The target is a death-on-curing family toxin from a Serratia type II toxin-antitoxin system: MIFLTAEDIAEFNAEIVPHGRQDGSKVEAVANRVLNAYHYENVTDVYRLAALYLIAISHGHIFLDGNKRTAFQSMALFLGINGIALREDAELG

The starting binder is a nanobody: QVQLQESGGGLVQAGGSLRLSCAASGSISSDNFMTWYRQAPGKQREWVATMLYTTGKYYASSVEGRFTLSRDNAKNTVYLQMNSLKPEDTAVYYCNLVQAGRGYWGQGTQVTVSS

Folding the sequences together gives this model.
């Protein structure tokens, strides 16, 4: 199981919302929350962990703007590096 | 619309090197990431490596240290430098691009590593 770094989550938001400010401690907290769910809360299903990235980013007010788009790209990256690629006609909803 | 074209595959002896390219055309946004997958005959598709738009890189453990990602964003192209190739690296290599929640696929390029 390969997990996202806080840096990569922040990079998505920086590309989606240029010139937006970011709180690095909030982004680190998201990355750690997913790791803690896996290691300490026995959340081992890849789809549940992917959904945790989506929910934690989109609902956690991590960024000033672009949380929903950042959350979708982060979830898709996590799925992809764990062997679940999006098909051409697929959308994350 | 996004179209992807892989190139750089071929036949190479074990221990040799190849450089794959995945060129994207159409409406490319900077929130994309690009992934290499591979599929050998009779096997499931396997994740190989993923390159984010600027710096992020991820490698499968089976290729880490041997394969290196880079990209040229002016050309919307990702490169996979494959060194120390082994017969088990033989597969069709597919490029995937994800942006704005959508995935796009190339047609694949064949890599064959002979012993």
């Amino acid at each position: 199981m390969i997990f996202l770094t806080a840096e990569d989550i922040a990079e998505f938001n920086a590309e989606i919302v240029p010139h937006g400010r970011q709180d690095g401690s909030k982004v680190e907290a998201v990355a750690n929350r997913v790791l803690n769910a896996y290691h300490y809360e026995n959340v081992t299903d890849v789809y549940r962990l992917a959904a945790l990235y989506l929910i934690a980013i989109s609902h956690g007010h991590i960024f000033l703007d672009g949380n929903k788009r950042t959350a979708f790209q982060s979830m898709a990256l996590f799925l992809g590096i764990n062997g679940i690629a999006l098909r051409e006609d697929a959308e994350l909803g | 619309q996004v179209q992807l074209q892989e190139s750089g595959g071929g036949l190479v002896q074990a221990g040799g090197s190849l450089r794959l390219s995945c060129a994207a055309s159409g409406s490319i946004s900077s929130d994309n990431f690009m992934t290499w997958y591979r599929q050998a005959p009779g096997k499931q598709r396997e994740w190989v490596a993923t390159m984010l738009y600027t710096t992020g890189k991820y490698y499968a453990s089976s290729v880490e240290g041997r394969f290196t990602l880079s990209r040229d964003n002016a050309k919307n192209t990702v490169y996979l430098q494959m060194n120390s190739l082994k017969p088990e690296d033989t597969a069709v290599y597919y490029c995937n691009l994800v942006q704005a929640g959508r995935g796009y696929w190339g047609q694949g390029t064949q890599v064959t590593v002979s012993s």

The target's site spans a helical surface, with acidic D8, E11 and E15 beside hydrophobic F12, A76, L77 and I81, and a loop through A85, L86 and R87. The binder's CDR1 and CDR2 meet the helices, while CDR3 reaches target Q73 and the loop. Both chains are numbered sequentially, and all edits are to the binder. Every structure and effect here is computed, not measured.

Q: What does F33Y do to the starting design?

A: Predicted binding is reduced. Like phenylalanine, Y33 in CDR1 rests against target F12, A76 and L77, and it adds hydrogen bonds to the backbone of the last two. However, binder V98 loses its backbone hydrogen bond to target Q73. Fitting a hydroxyl into this hydrophobic patch may disturb its surroundings.

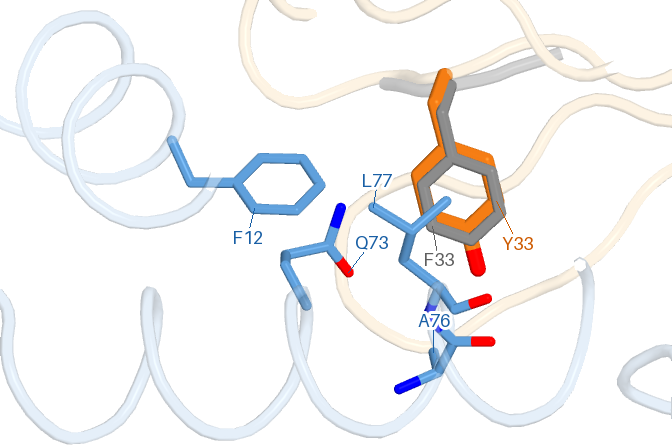
F33Y is shown with target F12, Q73, A76 and L77, with the old side chain gray, the new one orange and the target blue. The close-ups each come from a single predicted structure, whose polar contacts are dashed; the text follows the consensus of the predictions, so the two can differ.

Q: How does the starting design respond to Y58W, Y59F and R102N?

A: It is less likely to bind, by the model. In CDR2, W58 trades tyrosine's contact with target I2 for L77 and drops the hydrogen bond to D8. Position 59 hardly participates either way. In CDR3, neutral N102 forfeits the salt bridge to target E91. Either polar loss could matter.

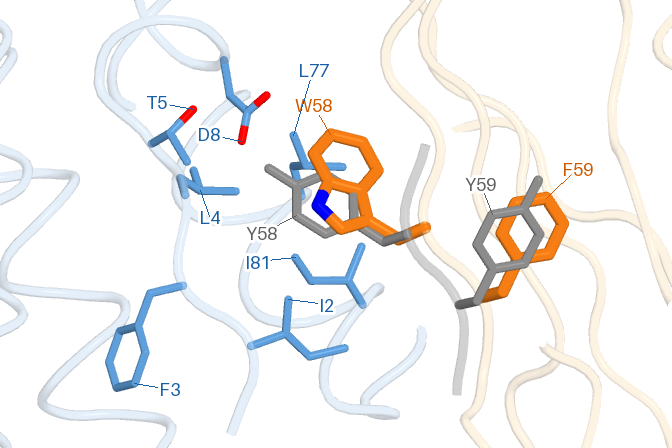
Y58W and Y59F are shown with target I2, D8, L77 and I81.

Q: What about N32G, G56W and G101T?

A: Predicted binding falls sharply. G32 gives up a faint contact with target Q73, W56 lies against target E7 and E11, and T101 exchanges a backbone hydrogen bond to Q73 for contact with target F72. Binder S30 and T54 also lose hydrogen bonds. Changing glycines in all three CDRs may reshape the loops, but no single edit can be blamed.

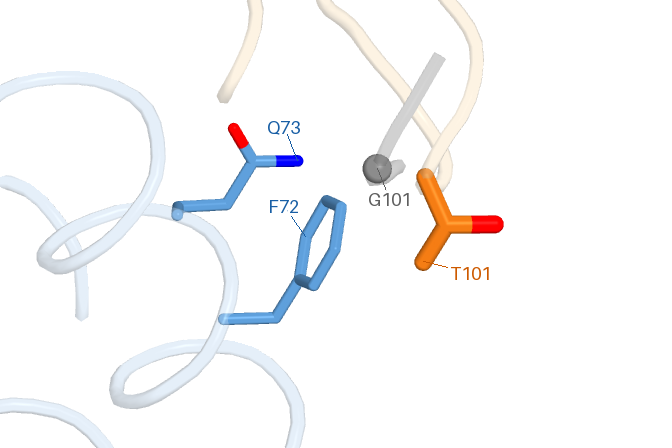
G101T is shown with target F72 and Q73.

Q: What follows from T50Y?

A: The design is far less likely to bind, by the model. T50 in CDR2 touches only target I81, whereas tyrosine also reaches L77 and hydrogen-bonds to D8. Meanwhile binder L52 loses L77 and Y58 loses I81, suggesting that the large ring crowds out its neighbors.

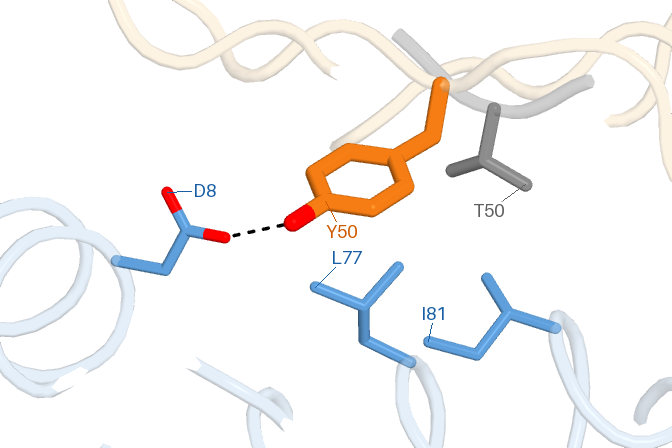
T50Y is shown with target D8, L77 and I81.

Q: How do S30Y, D31K and G101H fare together?

A: Predicted binding is reduced. In CDR1, Y30 loses serine's hydrogen bond to target E15, and K31 extends aspartate's contact with target I16 to F12 and E15, without a salt bridge. H101 leaves target Q73 for F72. Their separate effects are unresolved.

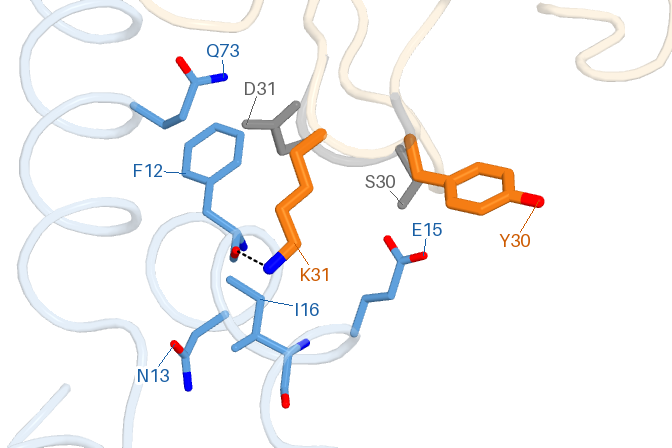
D31K and S30Y are shown with target F12, E15, I16 and Q73.

Q: What happens with T54R?

A: Predicted binding is improved. This CDR2 position loses its side-chain hydrogen bond to target E11 but keeps the backbone one. Arginine lies along E11 and E15 and forms a salt bridge with E15, so a long, positive side chain appears to suit this acidic stretch. T54R enters the working design.

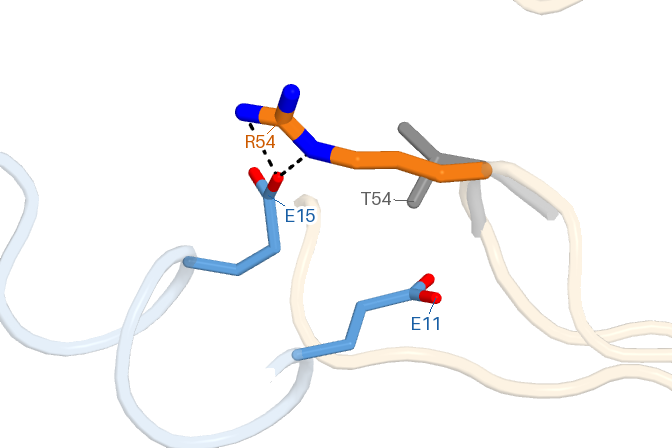
T54R is shown with target E11 and E15.

Q: How does the working design take S30G, F33H and Y58I?

A: It becomes much less likely to bind, by the model. G30 has no hydroxyl for target E15. H33 keeps phenylalanine's partners but is more polar, probably a poorer match for them. I58 merely grazes target D8, losing the hydrogen bond and the contacts with I2 and I81. All three may contribute.

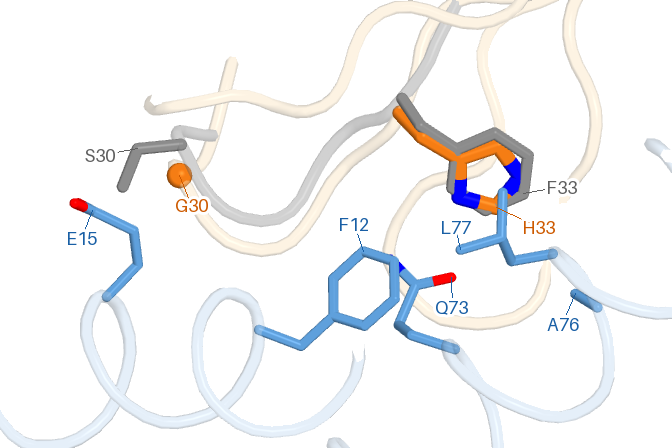
F33H and S30G are shown with target F12, E15, A76 and L77.

Q: What does Y58H do?

A: The design is more likely to bind, by the model. Histidine lets go of target I2 but retains I81 and the hydrogen bond to D8. Binder T55 and G56 gain backbone hydrogen bonds to target E11, so the smaller polar ring may let CDR2 settle against the helix. Y58H joins T54R in the working design.

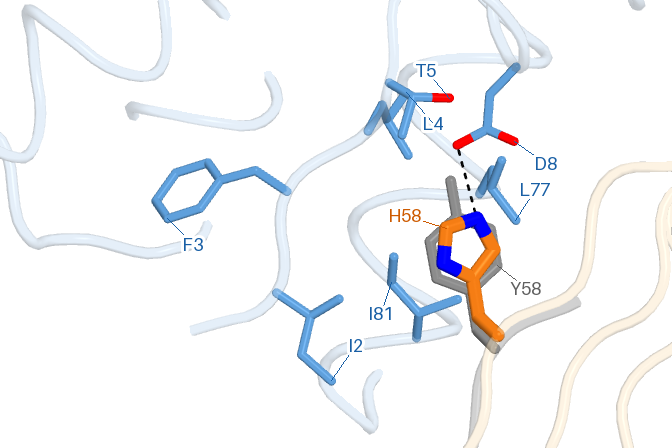
Y58H is shown with target I2, D8, L77 and I81.

Q: What comes of S30Y, L52H and A100Y?

A: Predicted binding is reduced. Y30 touches target E15 without serine's hydrogen bond. In CDR2, H52 gains a hydrogen bond to target D8 but loses leucine's hydrophobic contact with L77. In CDR3, Y100 reaches target R69, where alanine only brushed Q73. The gains apparently fail to cover the losses.

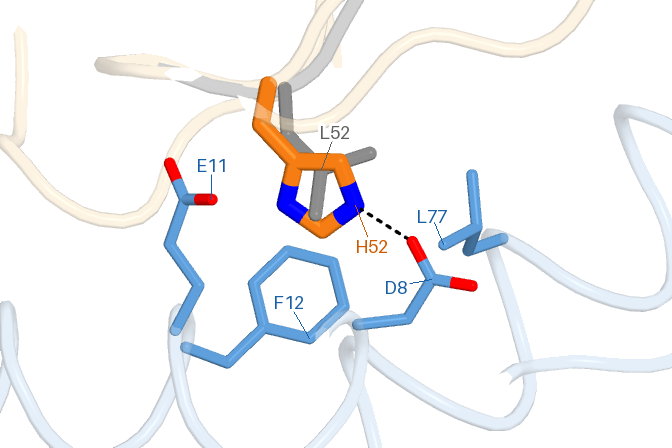
L52H is shown with target D8, E11, F12 and L77.

Q: What about L52A, R54K and G56R, all in CDR2?

A: Predicted binding drops steeply. A52 loses leucine's contacts with target D8, F12 and L77. K54 keeps the salt bridge to target E15 but lets go of E11. R56 adds a salt bridge to D8 and a hydrogen bond to target T5. The space left by leucine is a plausible cause, though it is not isolated.

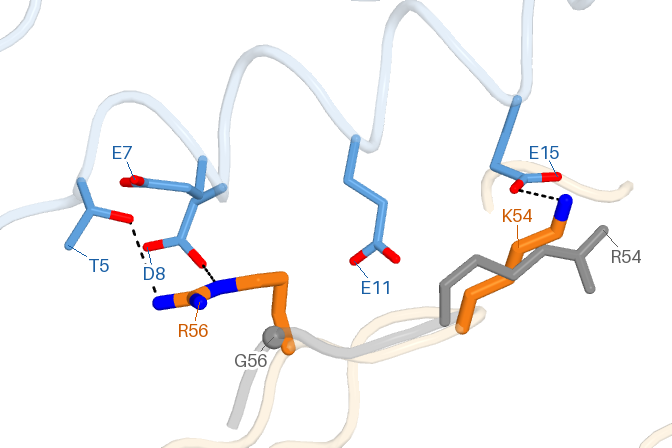
G56R and R54K are shown with target T5, E7, D8, E11 and E15.

Q: What is the effect of R102K?

A: Predicted binding is essentially unchanged. Arginine now only skims target L86, while lysine forms a salt bridge with E91. That pair, near the target's chain end, may be too exposed to add much. R102 stays.

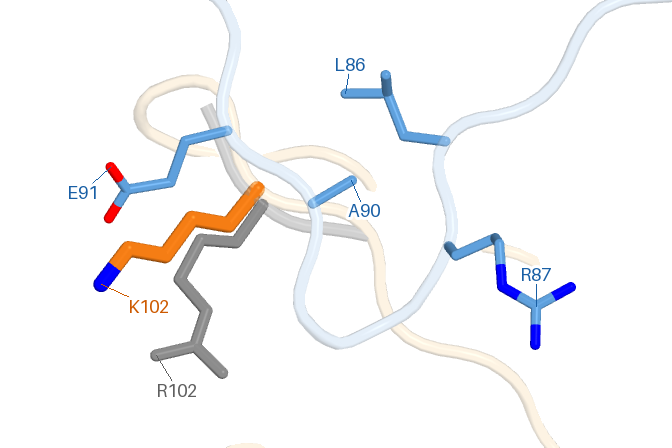
R102K is shown with target L86, R87, A90 and E91.

Q: And G103D?

A: The design is about as likely to bind, by the model. Glycine in CDR3 scarcely meets target R87, whereas aspartate contacts L86 and makes hydrogen bonds and a salt bridge with R87. Binder G101 loses its bond to target Q73 and W105 its contact with target E88, perhaps cancelling the gain. The edit is set aside.

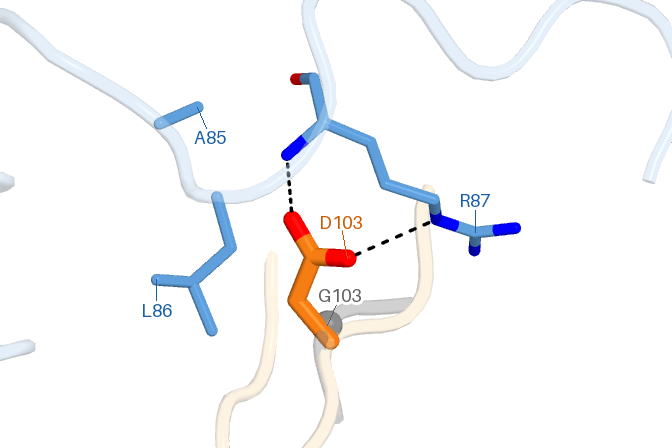
G103D is shown with target A85, L86 and R87.

Q: What happens when T50S, G101H and G103D come together?

A: Predicted binding is improved. S50 loosens threonine's contact with target I81. H101 replaces the bond to target Q73 with packing against F72, and D103 again pairs with target R87. Since G103D alone makes little difference, one or both other edits seem necessary. Possibly H101 supplies a new contact where D103 disrupts the old one. All three enter the working design.

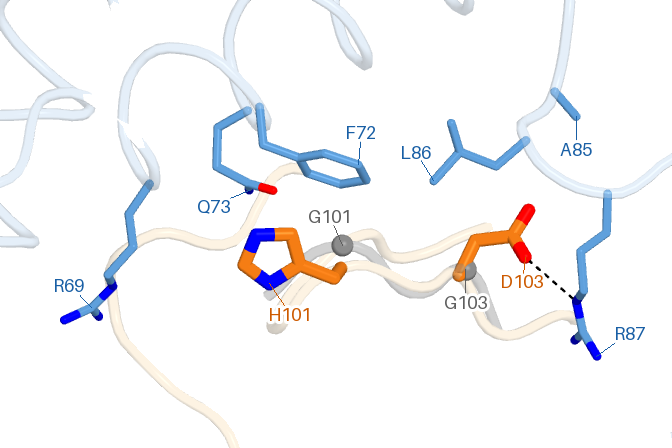
G103D and G101H are shown with target F72, Q73, L86 and R87.

Q: How does the working design fare with N32L, L52A and H58R?

A: It is far less likely to bind, by the model. Beforehand, N32 lightly touches target F12 and Q73, L52 covers F12 and L77, and H58 hydrogen-bonds to target D8. Afterwards, the model cannot place the binder reliably, so there are no new contacts to explain the result.

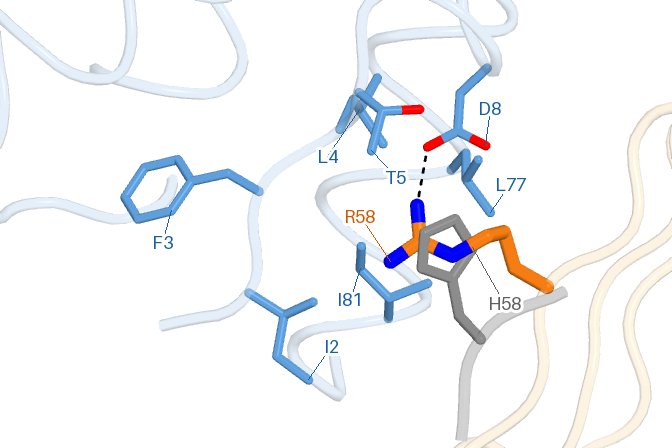
H58R is shown with target I2, D8, L77 and I81.

Q: What does T55P do?

A: Predicted binding is reduced. T55 in CDR2 hydrogen-bonds to target E11 through both backbone and side chain. Proline has neither an amide hydrogen nor a hydroxyl and makes only slight contact, which likely explains the decline.

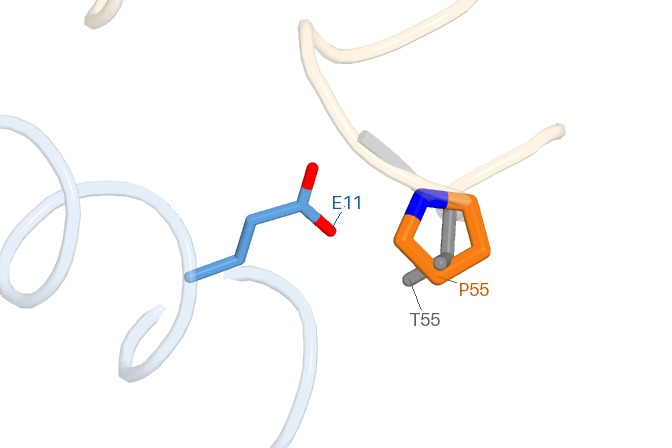
T55P is shown with target E11.

Q: What results from V98N, H101G and D103G?

A: The design is less likely to bind, by the model. In CDR3, polar N98 keeps the backbone bond to target Q73 but loses valine's contact with L86. G101 returns from target F72 to Q73, and G103 trades L86 and R87 for a backbone bond to target E88. The losses fit a useful role for CDR3's side chains, without singling one out.

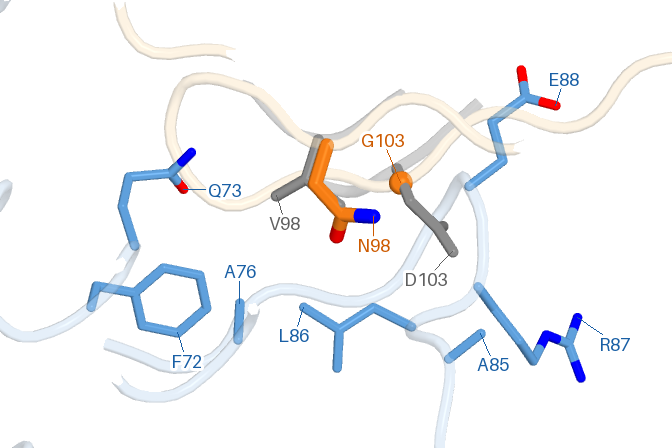
D103G and V98N are shown with target F72, Q73, L86, R87 and E88.

The best design carries T50S, T54R, Y58H, G101H and G103D. It is far more likely to bind than the start, by the model, and its interface is confidently predicted: QVQLQESGGGLVQAGGSLRLSCAASGSISSDNFMTWYRQAPGKQREWVASMLYRTGKHYASSVEGRFTLSRDNAKNTVYLQMNSLKPEDTAVYYCNLVQAHRDYWGQGTQVTVSS

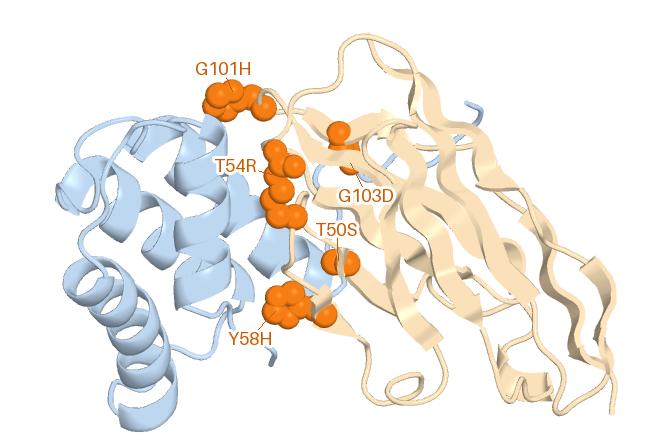
The final complex shows the target in pale blue, the binder in pale orange and the changed side chains as orange spheres.

The predictions favor a binder that meets the target's acidic helix with arginine at 54 for E15, threonine at 55 for E11 and histidine at 58 for D8. Beside these, they favor phenylalanine at 33 against target F12, A76 and L77, and a small residue at 50. Leucine at 52 and serine at 30 also look worth keeping, though they are only changed alongside other edits. In CDR3, the favored combination is valine at 98 against target L86, histidine at 101 against F72 and aspartate at 103 opposite R87.

The predictions disfavor tyrosine at 33 or 50 and proline at 55. Added hydrogen bonds and salt bridges do not reliably improve predicted binding, especially when they displace existing contacts.